A lone tryptophan sits in a loop beside helices that present leucines, glutamines and a scattering of charges. This is our site, on a DUF3703 domain-containing protein from Actinomycetota, and our binder is an antibody Fv. Every structure and outcome here is computed, and none is measured.

The target reads: MPDLRRLTTPQLVRDVIAAELDAAREADDPWPHLERAHIASQPWAWPHTRVHAAMFATAIRQRDRREAVGQVVRIVVAGPGSLAGRYPSGNTGRSDVPLTQVAPVPDDLRALLDQTT

We start from this design: VH: DVQLQESGPSLVKPSQTLSLTCSVTGDSIGRGFYSWIRKFPGNRLEYMGYVLYGGKTSYNPSLKSRISITRDTSKNQYYLDLNSVTTEDTATYYCANLLPIYWGQGTLVTVSA VL: DIVLTQSPATLSVTPGNSVSLSCRASQSVEQFLHWYQQKSHESPRLLIKAASKLESGIPSRFSGSGSGTDFTLSINSVETEDFGMYFCQQLWDSSLTFGGGTKLEIK

Predicted structure:
Amino acid sequence: MPDLRRLTTPQLVRDVIAAELDAAREADDPWPHLERAHIASQPWAWPHTRVHAAMFATAIRQRDRREAVGQVVRIVVAGPGSLAGRYPSGNTGRSDVPLTQVAPVPDDLRALLDQTT
Amino acid sequence: DVQLQESGPSLVKPSQTLSLTCSVTGDSIGRGFYSWIRKFPGNRLEYMGYVLYGGKTSYNPSLKSRISITRDTSKNQYYLDLNSVTTEDTATYYCANLLPIYWGQGTLVTVSA
Amino acid sequence: DIVLTQSPATLSVTPGNSVSLSCRASQSVEQFLHWYQQKSHESPRLLIKAASKLESGIPSRFSGSGSGTDFTLSINSVETEDFGMYFCQQLWDSSLTFGGGTKLEIK
Repeated sequence: MPDLRRLTTPQLVRDVIAAELDAAREADDPWPHLERAHIASQPWAWPHTRVHAAMFATAIRQRDRREAVGQVVRIVVAGPGSLAGRYPSGNTGRSDVPLTQVAPVPDDLRALLDQTT
Repeated sequence: DVQLQESGPSLVKPSQTLSLTCSVTGDSIGRGFYSWIRKFPGNRLEYMGYVLYGGKTSYNPSLKSRISITRDTSKNQYYLDLNSVTTEDTATYYCANLLPIYWGQGTLVTVSA
Repeated sequence: DIVLTQSPATLSVTPGNSVSLSCRASQSVEQFLHWYQQKSHESPRLLIKAASKLESGIPSRFSGSGSGTDFTLSINSVETEDFGMYFCQQLWDSSLTFGGGTKLEIK
């Protein structure tokens, strides 16, 4: 059963994701910031999808075909995955990482998720 | 574990800028969410705003024209500046981490001519 | 701004009895509401996260319920260390508003 609470996103999560997406736009290497945004966004259907769209745009800008193709798949599955609670904690969202791979959640992002989910 | 300590003047005159410092020990503020909250006489709490990594801020809209929250990661401190204070800004000011939630001890600031 | 109205303003209770504290929001905040306790001369302490999640280290006699606009903090069998102020806070918008508080005092 989909968790409709995942269609709305608390202020703290919105601010974290916005800060990481802004940092990605300014950084020489955007991927560490995009990966953190992905980890924070996974429980939330719209932010999760939007972060993958940002990853796709970045892959296109870098002319990274493999990353771009993988991001198209992830854009399609992100929202349903968030609503179903089917997202692996700590997953960076990169195309070279399996969709189901669990990874450690950074301490600050773990606190965010604990307080909001 | 993590400890937050407020410091600054206890008395500020109307129209001046209220400036407070929060010193953090037991953790680095490089990735934290650090905020200011105040408690008015009569026990009303008001959330003022926060600063997060990269220096990005989020302010309570009612204060947005007067508030500035900044940080210095090399000193492990963050700061509150509240401009153009009035006697209605008299309160106990707390620094707090939002993620996870820890509060400082609070410091009373009185705004009086 | 989203206004949180806490009631009653003061609640007198004999230790051992149970109480419920109300927090009502002026518009839906979904489940994004925290509850805090503040005793005299202390800083606030987080009790309940996201309307109903008990914070680690908080006694199980505390519980939270509700969503949308109506929220309740319940204290089963109040103990003497439970007296003090209780605040709710919404995390829905950027004002992150607190309620006006409920004072829990010995009857």

Numbering runs sequentially along each chain, without an antibody scheme. Binder residues carry the label VH or VL, and unlabelled residues belong to the target.

At the outset, VH Phe33 and VH Tyr50 cover Leu12, while CDR-H3 lies against Ala111, Leu112 and Gln115. VH Arg31 pairs with Glu20, and VL Lys49 and VL Lys53 pair with Asp114. Each variant is built on, and compared with, the best design so far, which we call the reference.

We begin with VL L91Y in CDR-L3, and predicted affinity is about the same. The leucine only grazes the target, whereas tyrosine rests on Gln115 and hydrogen bonds to its backbone. The VL lysines lose some packing, which may cancel the gain. We keep leucine.

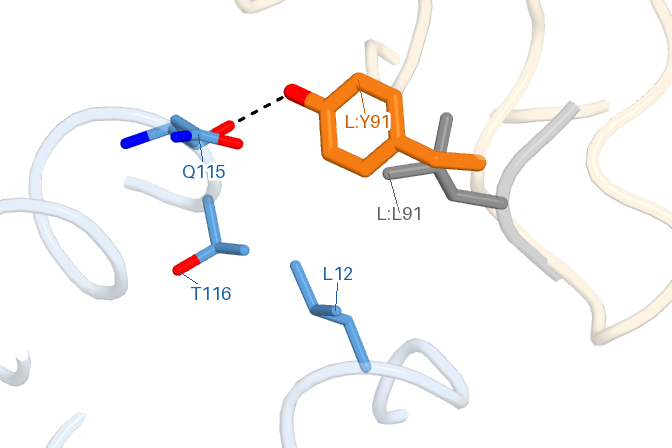
VL L91Y is shown near Leu12, Gln115 and Thr116, with the old side chain gray, the new one orange and target residues blue. Each close-up shows one of several predicted models, with close polar atoms joined by dashes; the discussion ignores those that don't recur across predictions.

Pairing VH L99M with VH I101T in CDR-H3 makes the modelled interaction weaker. Methionine leaves Ala111 and reaches Leu12 and Gln115. Threonine gives up the isoleucine's packing and backbone hydrogen bond with Gln115, and VH Leu98 loses its bond there too. A looser hold on that glutamine may be the cost, though we cannot separate the mutations. Neither is kept.

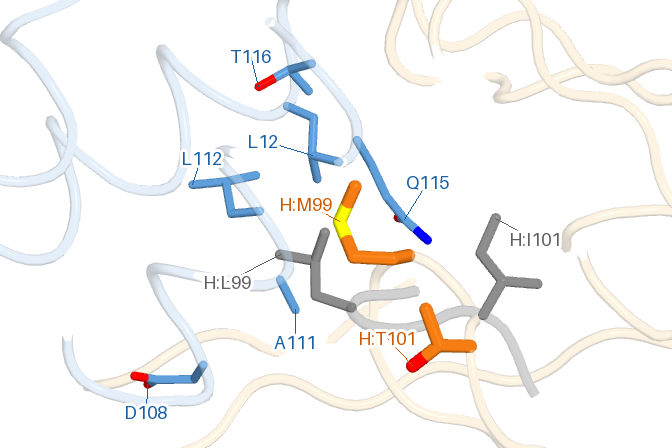
VH L99M and VH I101T appear with Leu12, Ala111, Leu112 and Gln115.

VL D93T, in CDR-L3, leaves the prediction essentially unchanged. Aspartate and threonine both merely brush Gln11, so the charge seems to matter little here. The reference stands.

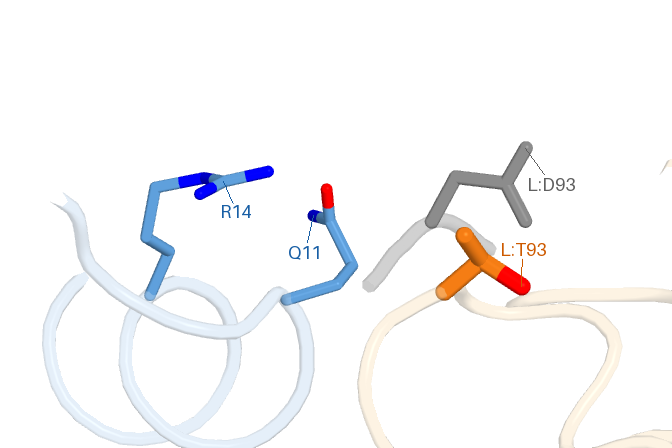
VL D93T is drawn beside Gln11 and Arg14.

With VH L98I in CDR-H3, predicted affinity falls. Isoleucine touches Leu12, but the backbone hydrogen bond to Gln115 disappears, as does the salt bridge from VL Lys49 to Asp114. Branching closer to the backbone may shift how the loop sits. Leucine stays.

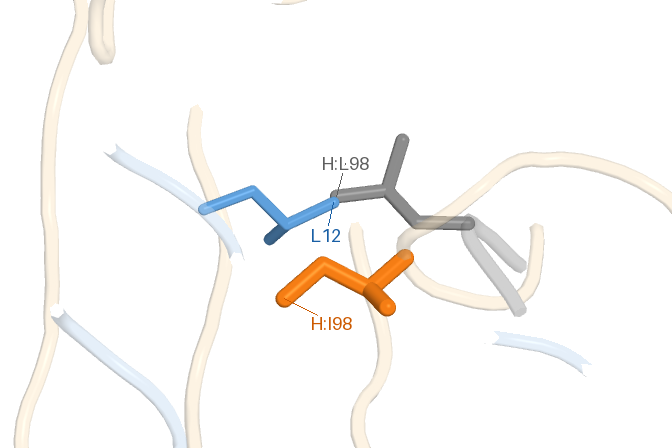
VH L98I is shown with Leu12.

A variant combining VH R31E in CDR-H1 and VH L99V in CDR-H3 comes out behind in the prediction. Reversing the charge removes the salt bridge to Glu20, and the glutamate hardly engages anything. Valine keeps Leu112 and bonds through its backbone to Gln115, while VH Leu98 stops doing so. An acid near Glu20 and Asp108 could be unwelcome, but either mutation may be responsible, and we drop both.

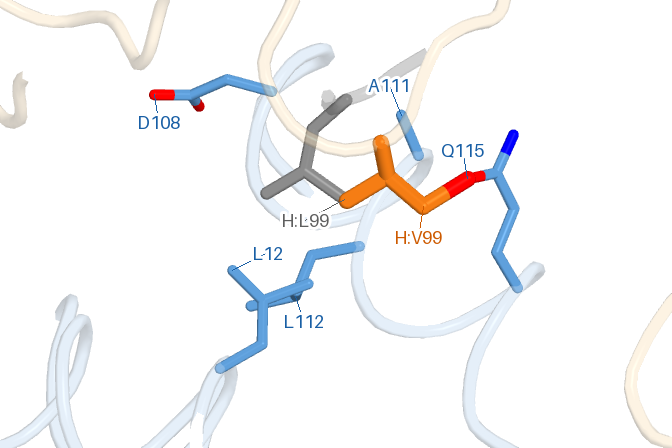
VH L99V appears among Ala111, Leu112 and Gln115.

Now take VH Y53F in CDR-H2 together with VL W92L in CDR-L3: predicted affinity rises. Phenylalanine lacks the hydroxyl that bonds to Glu20, and lies against Ala19 and Glu20. Where the tryptophan leans on Thr8, the leucine makes a backbone-to-backbone hydrogen bond with Gln11. VL His34 also gains a bond to Gln115. Perhaps the smaller side chain lets CDR-L3 settle closer, but the credit belongs to the pair. This becomes the reference.

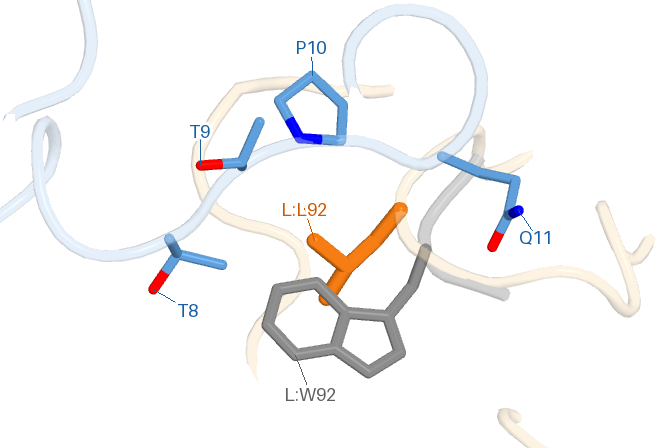
VL W92L is drawn with Thr8, Thr9, Pro10 and Gln11.

For VH R31Y in CDR-H1, predicted affinity is lower. Arginine bridges to Glu20 despite sitting near the like charge of Arg36. Tyrosine removes both the attraction and the repulsion, and rests on Arg36 and Asp108. That packing apparently fails to repay the lost bridge, so arginine remains.

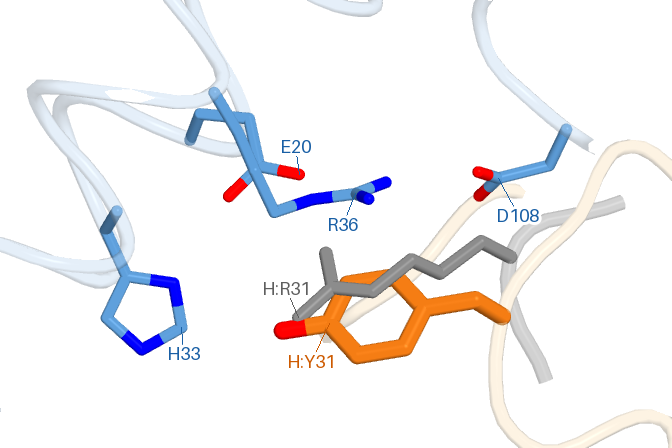
VH R31Y is shown with Glu20, His33, Arg36 and Asp108.

VL F32Y adds a hydroxyl in CDR-L1, and the modelled interaction gets stronger. The ring still lies against Pro10 and Thr116, but now the residue also hydrogen bonds to the Thr8 backbone and to Trp44, our loop tryptophan. VL Glu30 picks up the Thr8 backbone as well. A hydroxyl can both donate and accept, which plausibly satisfies these polar groups at no cost in ring packing. We carry it forward.

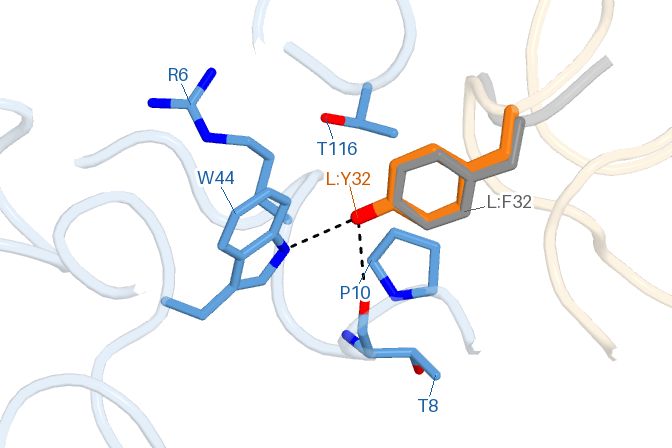
VL F32Y appears with Thr8, Pro10, Trp44 and Thr116.

Next door, VL Q31Y comes out about level in the prediction. Glutamine only skims Arg5, Arg6 and Thr116, and tyrosine finds no lasting contact, so little is at stake. We keep glutamine.

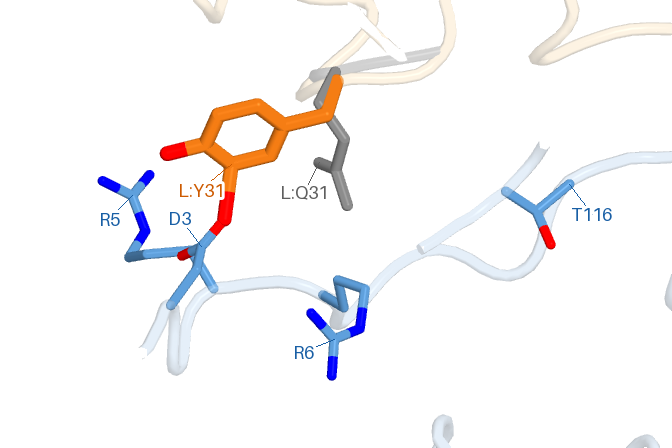
VL Q31Y is drawn near Asp3, Arg5, Arg6 and Thr116.

With VH R31W in CDR-H1, predicted affinity holds roughly steady. The Glu20 bridge goes, but the indole reaches Val16, Asp108 and Leu109. Its nonpolar contacts, which tyrosine does not make here, may compensate for the missing charge pair. The reference retains arginine.

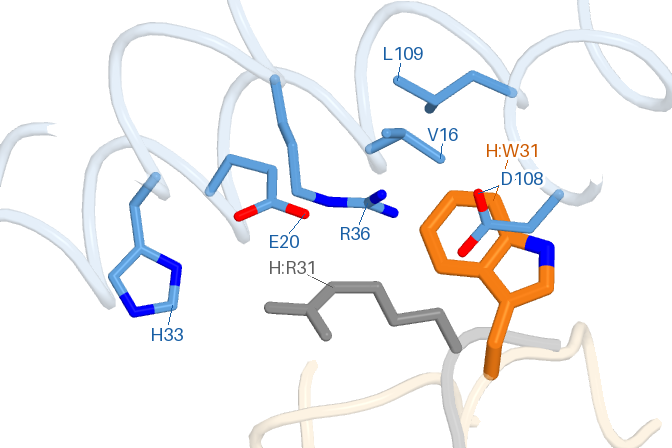
VH R31W is shown among Val16, Glu20, Arg36, Asp108 and Leu109.

The variant carrying VH R31Y and VL Y32W is expected to be a much weaker binder. In CDR-H1, tyrosine contacts Arg36 and forfeits the Glu20 bridge. In CDR-L1, tryptophan spreads over Pro10, Trp44, Thr116 and Thr117 but loses the hydrogen bonds to Thr8 and Trp44. The bridge from VL Lys53 to Asp114 also breaks. VH R31Y is already unfavorable alone, and the larger drop suggests that the tryptophan adds a penalty. Both are discarded.

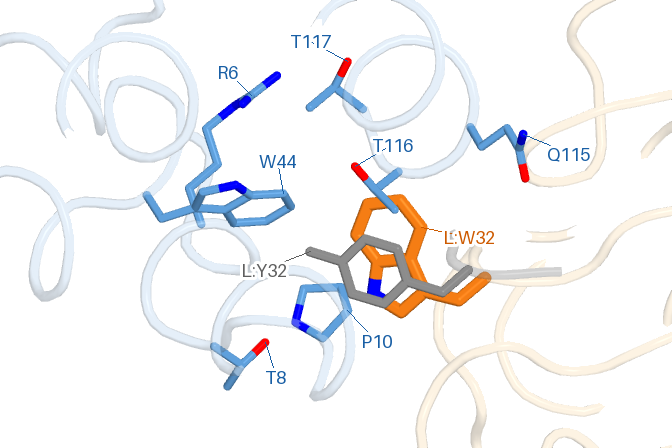
VL Y32W appears with Thr8, Pro10, Trp44, Thr116 and Thr117.

VL L91I in CDR-L3 makes no clear difference to the modelled interaction. In the current reference the leucine sits against Leu12, which isoleucine scarcely reaches. VH Leu99 meanwhile trades Ala111 and Leu112 for Leu12 and Gln115, perhaps evening things out. We leave the position as it is.

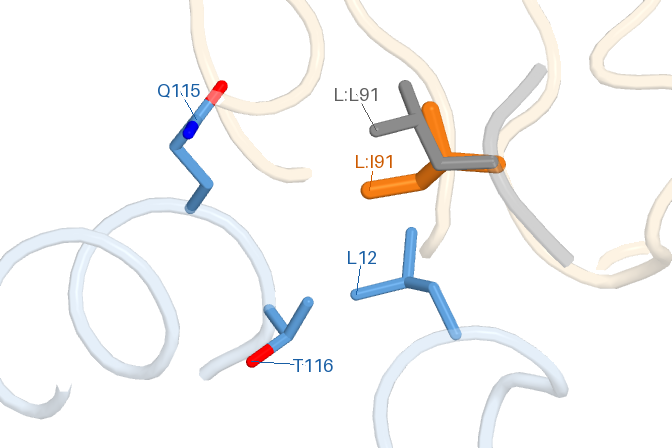
VL L91I is drawn with Leu12, Gln115 and Thr116.

Put VH K56S in CDR-H2 with VL L96I in CDR-L3, and predicted affinity falls. The long lysine lies against Asp15, while the short serine holds no steady contact. Isoleucine likewise loses the leucine's faint touch on Leu12. Removing a positive side chain beside an acid is a plausible cause, although this variant does not isolate it. Neither goes forward.

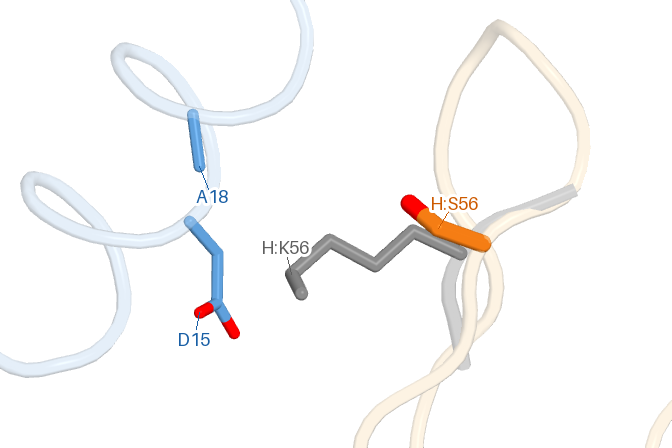
VH K56S is shown beside Asp15 and Ala18.

VH F33I in CDR-H1 is expected to bind about as well as the reference. Phenylalanine covers Leu12 and Val16, and isoleucine keeps only Leu12. Nonpolar contact with that leucine may be enough, but with no gain, phenylalanine stays.

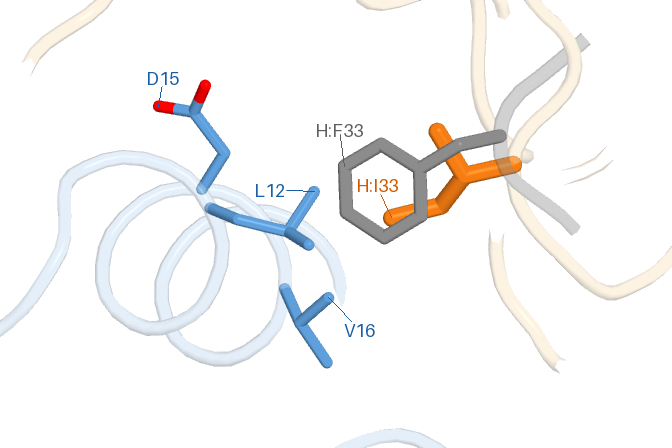
VH F33I appears with Leu12, Asp15 and Val16.

VH L99S in CDR-H3 comes out ahead in the prediction. Leucine offers only packing, against Ala111 and Leu112. Serine still touches Leu112, and hydrogen bonds to its backbone and to Gln115, while VH Phe33 gains contact with Leu112. A small polar side chain seems to suit this helix end, where backbone groups can be left without partners. We adopt it.

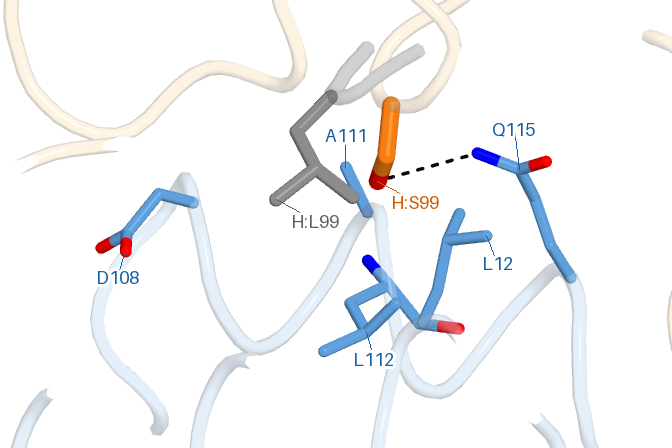
VH L99S is drawn among Ala111, Leu112 and Gln115.

The best design overall therefore carries VH Y53F, VH L99S, VL F32Y and VL W92L. Its predicted affinity is far higher than that of the starting design, and its interface is modelled with confidence.

Here is its sequence: VH: DVQLQESGPSLVKPSQTLSLTCSVTGDSIGRGFYSWIRKFPGNRLEYMGYVLFGGKTSYNPSLKSRISITRDTSKNQYYLDLNSVTTEDTATYYCANLSPIYWGQGTLVTVSA VL: DIVLTQSPATLSVTPGNSVSLSCRASQSVEQYLHWYQQKSHESPRLLIKAASKLESGIPSRFSGSGSGTDFTLSINSVETEDFGMYFCQQLLDSSLTFGGGTKLEIK

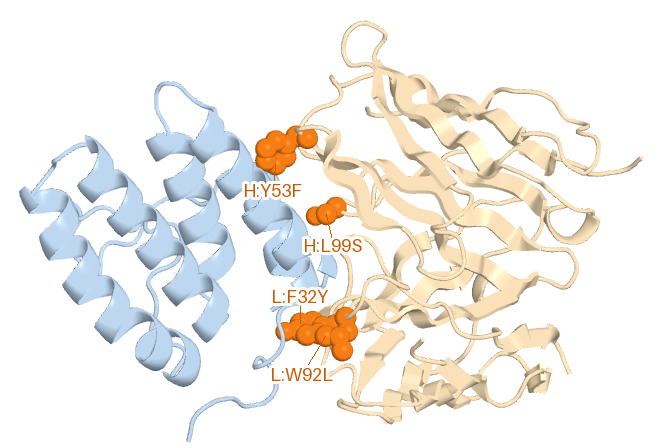
The whole final complex is shown with the target pale blue, the binder pale orange and side chains that differ from the start as orange spheres.

So what does this target want? The predictions favor nonpolar cover over Leu12 and Val16, supplied between them by VH Phe33, VH Tyr50, VH Leu52, VL Leu91 and VL Leu96, with well-placed hydrogen bonds around it. They favor tyrosine at VL 32 for Thr8 and Trp44, and serine at VH 99 for Leu112 and Gln115, with VH Leu98 and VL His34 also holding that glutamine. Leucine at VL 92, whose backbone meets Gln11, is supported in combination with phenylalanine at VH 53.

Among the charges, the favored design keeps VL Lys49 and VL Lys53 against Asp114, VH Lys56 beside Asp15, and VH Arg31 against Glu20, although tryptophan at VH 31 does about as well. The predictions argue against tyrosine at VH 31, isoleucine at VH 98 and, from a paired variant only, tryptophan at VL 32. Each of these trades a salt bridge or hydrogen bond for packing that appears not to make up the loss.